Side-chain replacements in a minibinder against a Mycobacteriales antitoxin-domain protein

The target was an antitoxin Xre/MbcA/ParS-like toxin-binding domain-containing protein from Mycobacteriales.

Target sequence: MRDKGGRVAADDPLSAHRMKLLGEAFTQTQLAKLVGVSPSQTSRWTSGEERPSPSAAPALIDLEHVYARARLVWGSETARIWMESSNAFLAGARPLDVLRTEGPGRVLEALDAEMWGGAA

Starting binder sequence: MKLKELRKEVTKIAKKFGAGSFKIRVLGALEKAEKTGNPNPGHPFYFSFPLSEDEKDIVKILEKVLKNPDDDDLAEEFLKELEELRKSR

A model of the two together, with the target as the first chain:
């Protein structure tokens, strides 16, 4: 059997676990929008019926990394609110929007600024 | 007012008007104080960002609330100032 969806088989054997964790803070519809897929796809990831495609897996992994790090300082509700709210370190952009358009680098820097009082 | 109740009131304000970095730090400080049972906000709860004069005043009240969690007048003053921050916009 050949599973040739690009990088799917190599990339995210833990996708159902990531969906369970993210479900603390986000609905299936929100997760679908954040990763750029349909809610039926995120439902299948949650059940384990399907793993994310190569184009979706990095977005899911990055979302989980940011959320898990935010949970070091906040509960799930506050972590979600932080990720959805305009952020001064990000020039007024929302962490979720920056994550989607630029990837996690600046978002993790913004979170570190929240945790450490913006060393710069 | 209990810290849990205060945090719930701040959450209502944040959901109604959007949070921004300021209200997120307020929520984080209250969650920490609530979880530990000790009103010590820790490092991540200090407000190192440039703050408006109104935000600076609210931080001063918040510091008093965290040191005096049973003082209902301070908690009510804090919530009033936080909500009025929304109205002035």
């Amino acid at each position: 059997m050949r599973d040739k969806g690009g990088r799917v088989a190599a990339d995210d054997p833990l996708s159902a676990h990531r969906m369970k964790l993210l479900g603390e803070a986000f609905t299936q519809t929100q997760l679908a929008k954040l990763v750029g897929v349909s809610p039926s796809q995120t439902s299948r990831w949650t059940s384990g019926e399907e793993r994310p495609s190569p184009s979706a897996a990095p977005a899911l992994i990055d979302l989980e990394h940011v959320y898990a790090r935010a949970r070091l300082v906040w509960g799930s509700e506050t972590a979600r609110i932080w990720m959805e709210s305009s952020n001064a370190f990000l020039a007024g952009a929302r962490p979720l929007d920056v994550l989607r358009t630029e990837g996690p680098g600046r978002v993790l820097e913004a979170l570190d600024a929240e945790m450490w009082g913006g060393a710069a | 007012m209990k810290l849990k109740e205060l945090r719930k009131e701040v959450t209502k304000i944040a959901k109604k008007f959007g949070a921004g970095s300021f209200k997120i730090r307020v929520l984080g400080a209250l969650e920490k104080a609530e979880k530990t049972g000790n009103p010590n906000p820790g490092h991540p709860f200090y407000f190192s960002f440039p703050l408006s004069e109104d935000e600076k005043d609210i931080v001063k009240i918040l510091e008093k609330v965290l040191k005096n969690p049973d003082d209902d007048d301070l908690a009510e003053e804090f919530l009033k100032e936080l909500e009025e921050l929304r109205k002035s916009r």

All structures and binding effects described here were predicted by computation, and none was measured.

The first step combined Ser21Pro, Pro44Ser and Lys87Ser, and predicted binding was weaker. Binder Ser21, in helix 2, had hydrogen-bonded to target Glu114, while the other two positions had no lasting target contact. The variant could not be placed reliably on the target. Proline has neither a hydroxyl nor a backbone NH to donate, which makes it a plausible cause, although it was not tested alone.

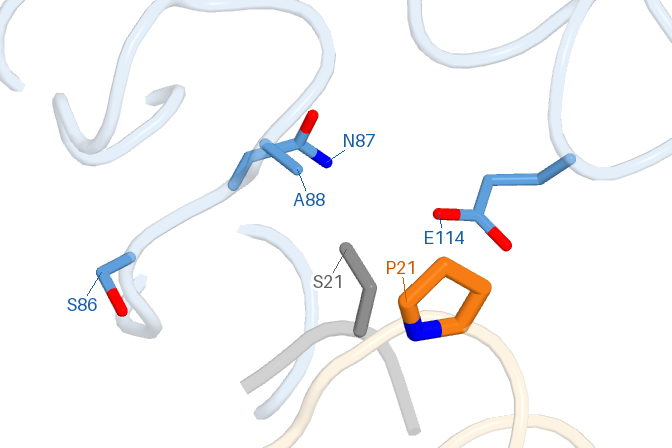
Ser21Pro near target Ser86, Asn87, Ala88 and Glu114, with the old side chain gray, the new one orange and target residues blue. Only one of the repeated predictions is pictured each time, with dashes for its possible hydrogen bonds; the text follows the consensus of the predictions, so the two can differ.

Gly20Asn, Gly28Ala and Leu82Phe came next, and the design was predicted to bind far better, becoming the parent. In binder helix 2, Gly28 had grazed target Trp74, and Ala28 also brushed Thr78. The pose shifted, and binder Glu31 gained a hydrogen bond to the backbone of target Thr78. Neither Asn20, in a loop, nor Phe82, in helix 4, held a steady contact. Alanine may have firmed up the helix, but the credit belongs to the group.

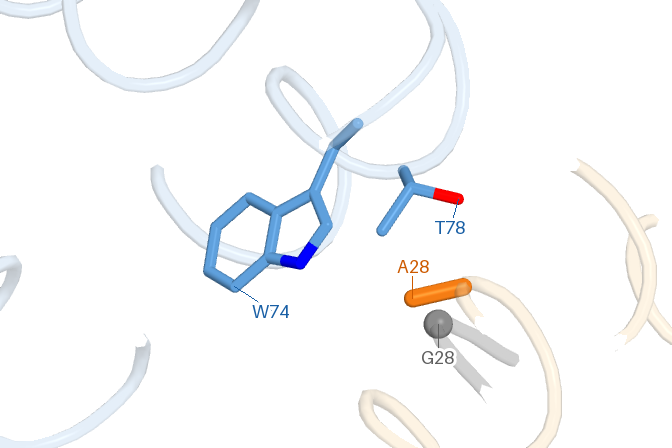
Gly28Ala beside target Trp74 and Thr78.

With Thr11Arg, Arg25Tyr and Leu27Tyr, predicted binding was far weaker and no dependable pose emerged. In the parent, Thr11 of helix 1 had rested against target Glu77, Arg25 had formed a salt bridge and a backbone hydrogen bond with target Glu114, and Leu27 had lain against target Thr78 and Ile81. Lost charge pairing or crowding by larger side chains could each have contributed.

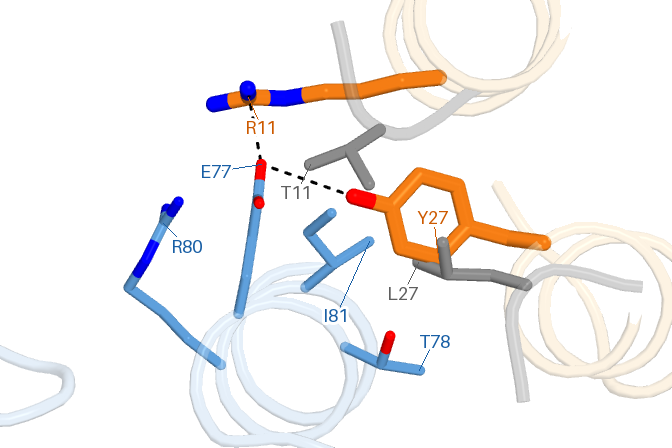
Leu27Tyr and Thr11Arg with target Glu77, Thr78, Arg80 and Ile81.

Ser21Gly alone made predicted binding stronger and was carried forward. Serine's hydrogen bond to target Glu114 gave way to one from the glycine backbone. Binder Ile24 gained packing against Glu114, and binder Thr11 against target Ile81. Removing the side chain probably let this end of helix 2 settle closer to the target.

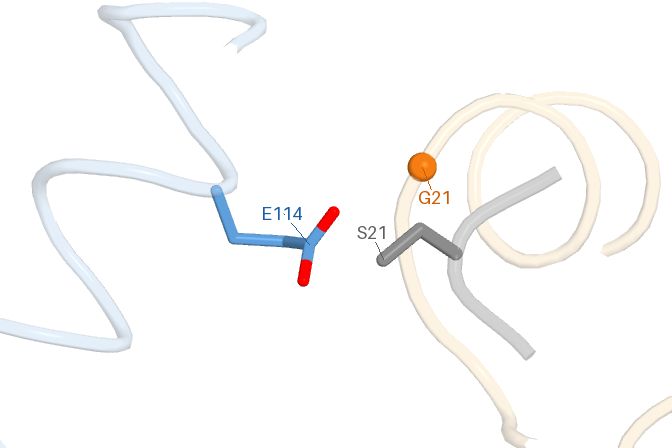
Ser21Gly next to target Glu114.

The Glu31Asp variant was predicted to bind far worse. From helix 2, binder Glu31 had lain against target Gly75 and Glu77 and hydrogen-bonded to Thr78 and to the backbone of Ser76, Glu77 and Thr78. Aspartate kept only the bond to Thr78 itself. The pose moved, and binder Gly21 lost its bond to target Glu114, although binder Lys15 gained a salt bridge with target Glu77. Since the charge was unchanged, the shorter side chain probably could not reach the target's backbone NH groups.

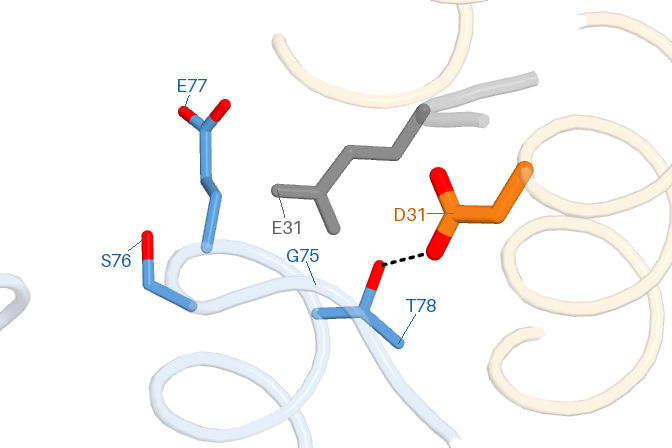
Glu31Asp with target Gly75, Ser76, Glu77 and Thr78.

Arg25Gln, Lys35Arg and Arg89Ala together gave much weaker predicted binding. Gln25 preserved arginine's hydrogen bond to the backbone of target Glu114. Arg35, in helix 2, lost lysine's faint contact with target Ser76 and Glu77, and position 89 had no steady contact either way. The pose shifted, taking binder Thr11 and Leu27 off target Ile81 while binder Ala14 moved onto it. Losing a positive charge near Glu114 may have mattered, but the contacts did not identify a cause.

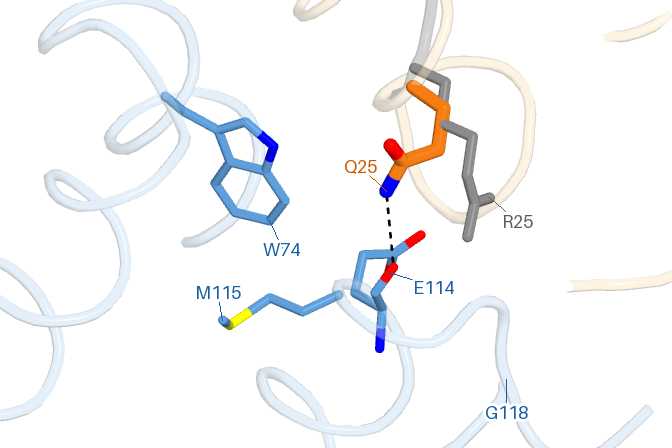
Arg25Gln among target Trp74, Glu114, Met115 and Gly118.

The step pairing Lys15Gln with Ala28Tyr was also predicted to bind far worse. In binder helix 1, Gln15 kept lysine's packing on target Ile81 but lost both its salt bridge with Glu84 and its unfavorable closeness to Arg80. Tyr28 extended alanine's contact with target Trp74 to Val73. Binder Glu31 traded its bond to the target Ser76 backbone for one to Gly75 and stopped resting on Glu77, suggesting that the bulky ring had disturbed this nearby anchor.

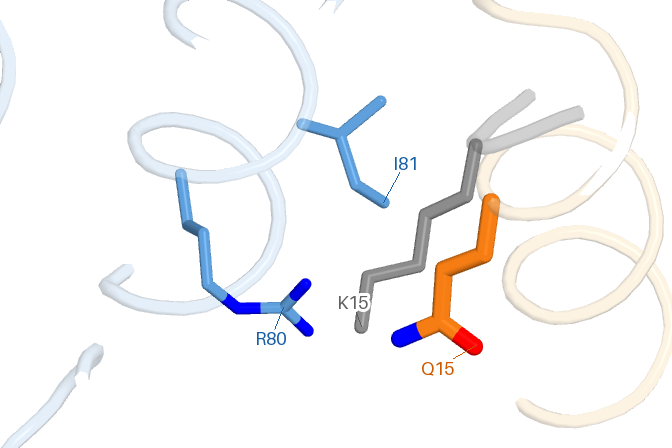
Lys15Gln with target Arg80 and Ile81, the old binder laid onto the new pose.

After Arg7Ile, Asn20Asp and Lys35Leu, predicted binding was far weaker. Binder Arg7, in helix 1, had formed a salt bridge with target Glu77, which isoleucine merely grazed. Asp20 gained a hydrogen bond to the backbone of target Ala88, and Leu35 only brushed target Gly75. The set removed positive charge and added negative charge opposite an acidic surface, which may have outweighed the new bond.

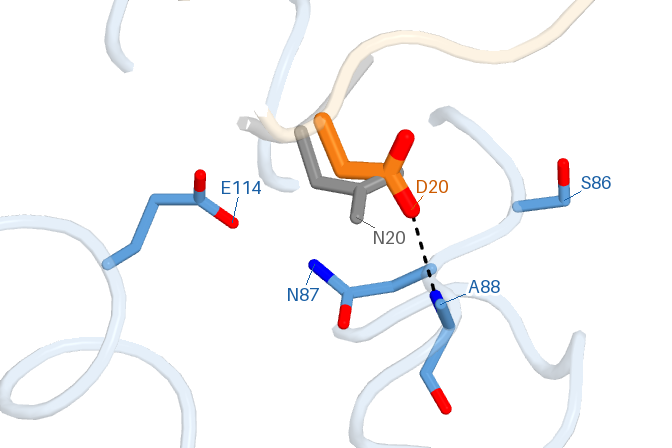
Asn20Asp near target Ser86, Asn87, Ala88 and Glu114.

Ala19Leu left predicted binding about the same and was not kept. In the binder loop before helix 2, alanine had lightly touched target Ile81, Trp82, Ser85 and Ser86. Leucine packed against Trp82 and Ser85, and binder Lys35 gained a hydrogen bond to target Ser76. There was evidently room for a larger side chain, but the added contacts brought no clear benefit.

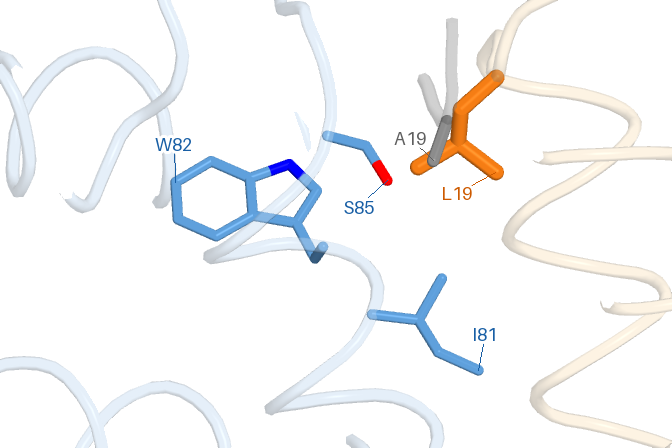
Ala19Leu with target Ile81, Trp82 and Ser85.

Phe17Tyr made no appreciable difference to predicted binding, so the parent stood. Neither ring at this helix 1 position held a steady target contact, leaving the added hydroxyl without an evident partner there.

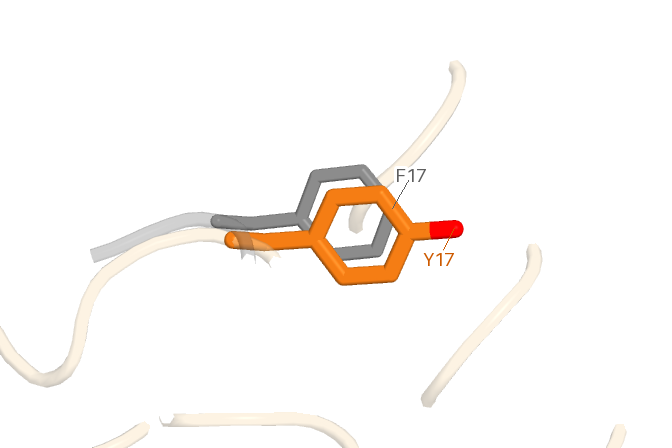
Phe17Tyr, with no target residue close enough to be drawn.

Glu31Asn with Phe49Thr produced a design predicted to bind much worse, with no trustworthy pose. Asparagine is shorter than glutamate and uncharged, so it was probably ill suited to the bonds with target Ser76 through Thr78. Threonine also removed a binder loop's aromatic ring, which had lain across target Trp116, Gly117 and Gly118. Either loss could have been responsible.

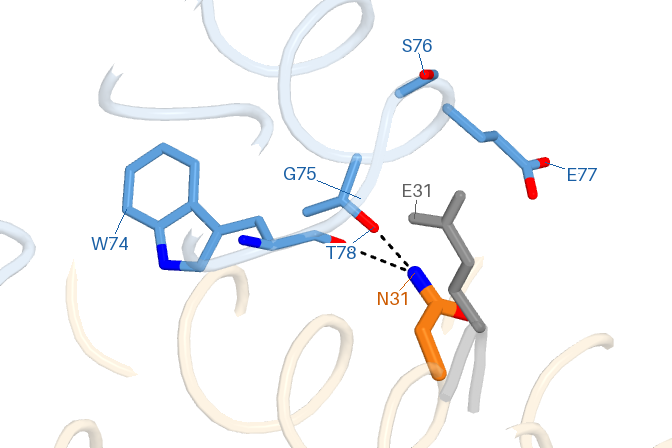
Glu31Asn with target Trp74 through Thr78.

Predicted binding was far weaker for Leu27Arg, Ala28Tyr and Phe45Trp, and the pose was again uncertain. Binder Leu27 had packed against target Ile81 and Ala28 against target Trp74, whereas Phe45, in a loop, had no lasting contact. A charge beside a large ring probably fitted this nonpolar patch poorly.

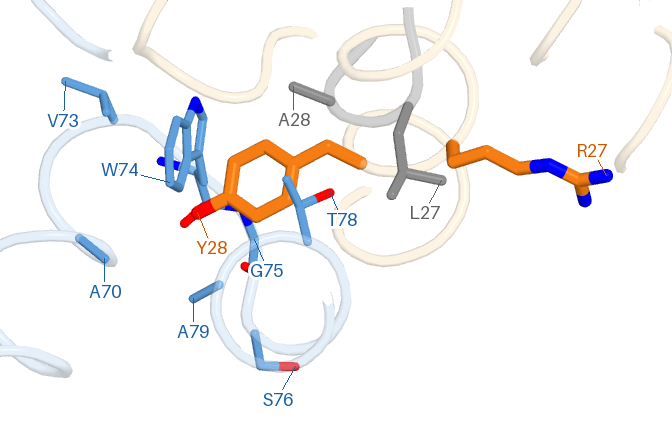
Ala28Tyr and Leu27Arg near target Val73 through Ser76, Thr78 and Ala79, the variant laid onto the earlier design's pose.

The combination of Ala14Val, Lys15Leu and Phe17Tyr was predicted to bind better and became the parent. Val14 reached target Ile81, where alanine had made no steady contact. Leu15 stayed on Ile81 while shedding lysine's salt bridge with target Glu84 and its like-charge approach to Arg80, so that bridge was dispensable here. Tyr17 only grazed target Ser86. Binder Ala19 gained packing on target Trp82, and binder Asn20 packed against and hydrogen-bonded to target Asn87. As Phe17Tyr alone had been neutral, nonpolar cover for Ile81 was the likelier source of the gain.

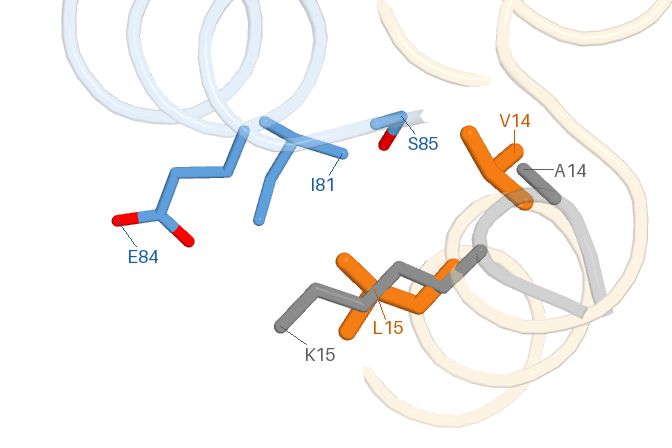
Lys15Leu and Ala14Val with target Ile81, Glu84 and Ser85.

Thr11Gly and His43Phe made predicted binding stronger, and both were kept. Gly11 retained only a trace of threonine's packing on target Ile81, and loop position 43 had no steady contact before or after. Binder Arg7 gained packing on target Glu77 and binder Leu15 on target Glu84, while the recently gained Ala19 and Asn20 contacts disappeared. Helix 1 may have settled differently without the threonine, but the contacts did not clearly explain the improvement.

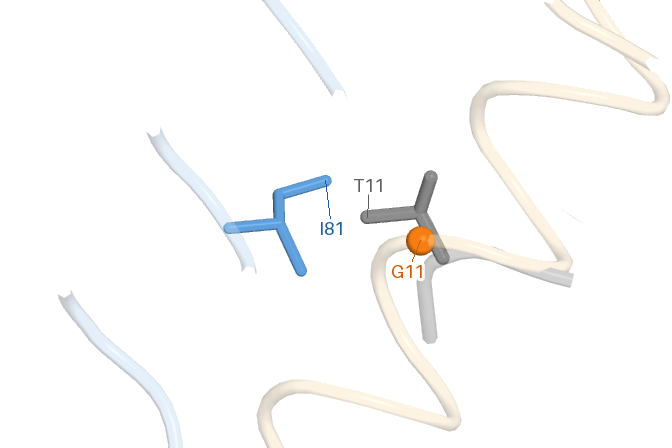
Thr11Gly beside target Ile81.

Ala28Phe plus Glu31Gln was predicted to bind far worse and yielded no reliable pose. Phenylalanine put a large ring where binder Ala28 had met target Trp74. Glutamine kept the length of Glu31 but lacked its charge, probably making it a poorer partner for the backbone of target Ser76 through Thr78. The two effects could not be separated.

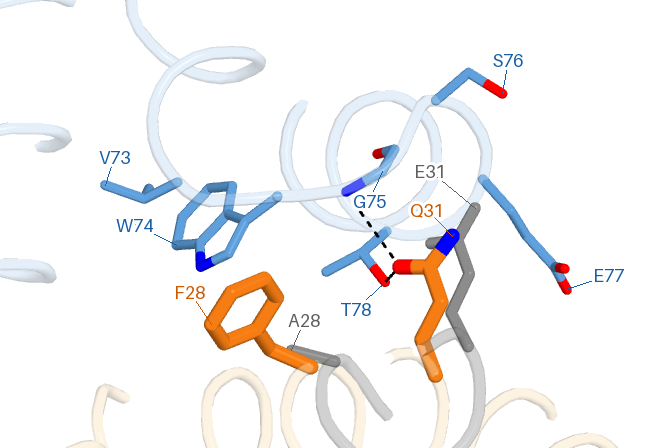
Glu31Gln and Ala28Phe with target Val73 through Thr78.

With Gly18Met, Arg25Tyr and Leu27Val, predicted binding was much weaker, and the binder could not be placed with confidence. Loop residue Gly18 had skimmed target Ser85 and Ser86, Arg25 had bonded to the target Glu114 backbone, and Leu27 had covered target Thr78 and Ile81. Methionine may have strained the loop, tyrosine removed a positive charge, and valine may have been too short.

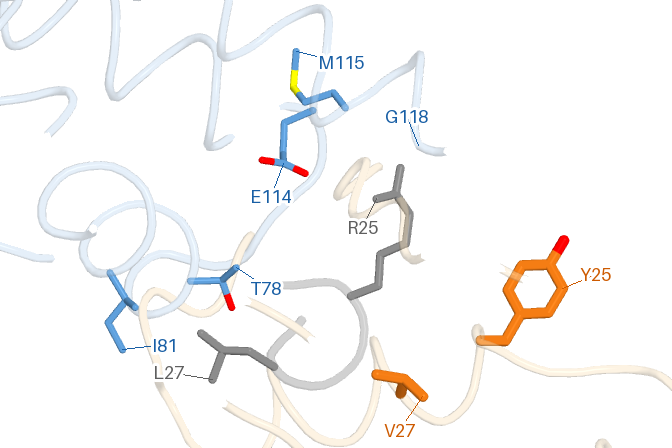
Arg25Tyr and Leu27Val with target Thr78, Ile81, Glu114, Met115 and Gly118, the variant laid onto the earlier design's pose.

The best design overall came from the Thr11Gly and His43Phe step and also carried Ala14Val, Lys15Leu, Phe17Tyr, Gly20Asn, Ser21Gly, Gly28Ala and Leu82Phe. It was predicted to bind far better than the start, with a confidently modelled interface.

Final binder sequence: MKLKELRKEVGKIVLKYGANGFKIRVLAALEKAEKTGNPNPGFPFYFSFPLSEDEKDIVKILEKVLKNPDDDDLAEEFLKEFEELRKSR

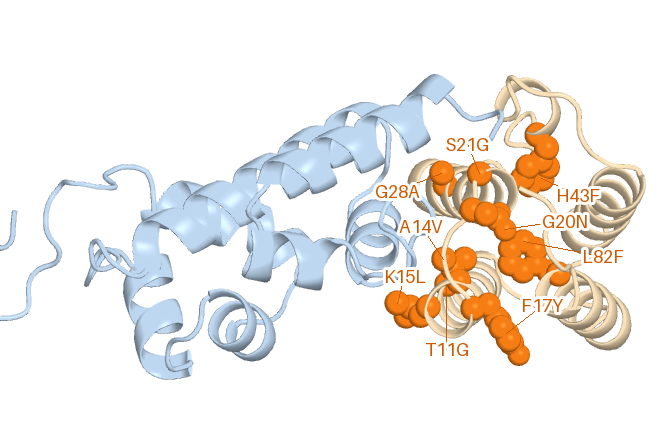
The whole final complex, with the target pale blue, the binder pale orange and side chains that differ from the start as orange spheres.

The predictions favored glutamate at binder position 31, long enough to hydrogen-bond to the backbone of target Ser76 through Thr78, and glycine at 21, whose backbone bonded to target Glu114. These had the clearest support, from single replacements. They also favored aliphatic side chains over the target's nonpolar patch: Val14, Leu15 and Leu27 on Ile81, Ile24 against Trp74, Thr78 and Trp82, and a small Ala28 on Trp74. Around this core, binder Arg7 paired with target Glu77, Arg25 bonded to the Glu114 backbone, Phe49 lay on Gly118, and the backbones of Val14 and Ala19 bonded to target Ser85 and Ser86.

The predictions most directly disfavored shortening Glu31. With less certainty, because these replacements came in groups, they argued against an amide at 31, proline at 21, aromatic rings at 28, tyrosine, arginine or valine at 27, and giving up Arg7, Arg25 or Phe49.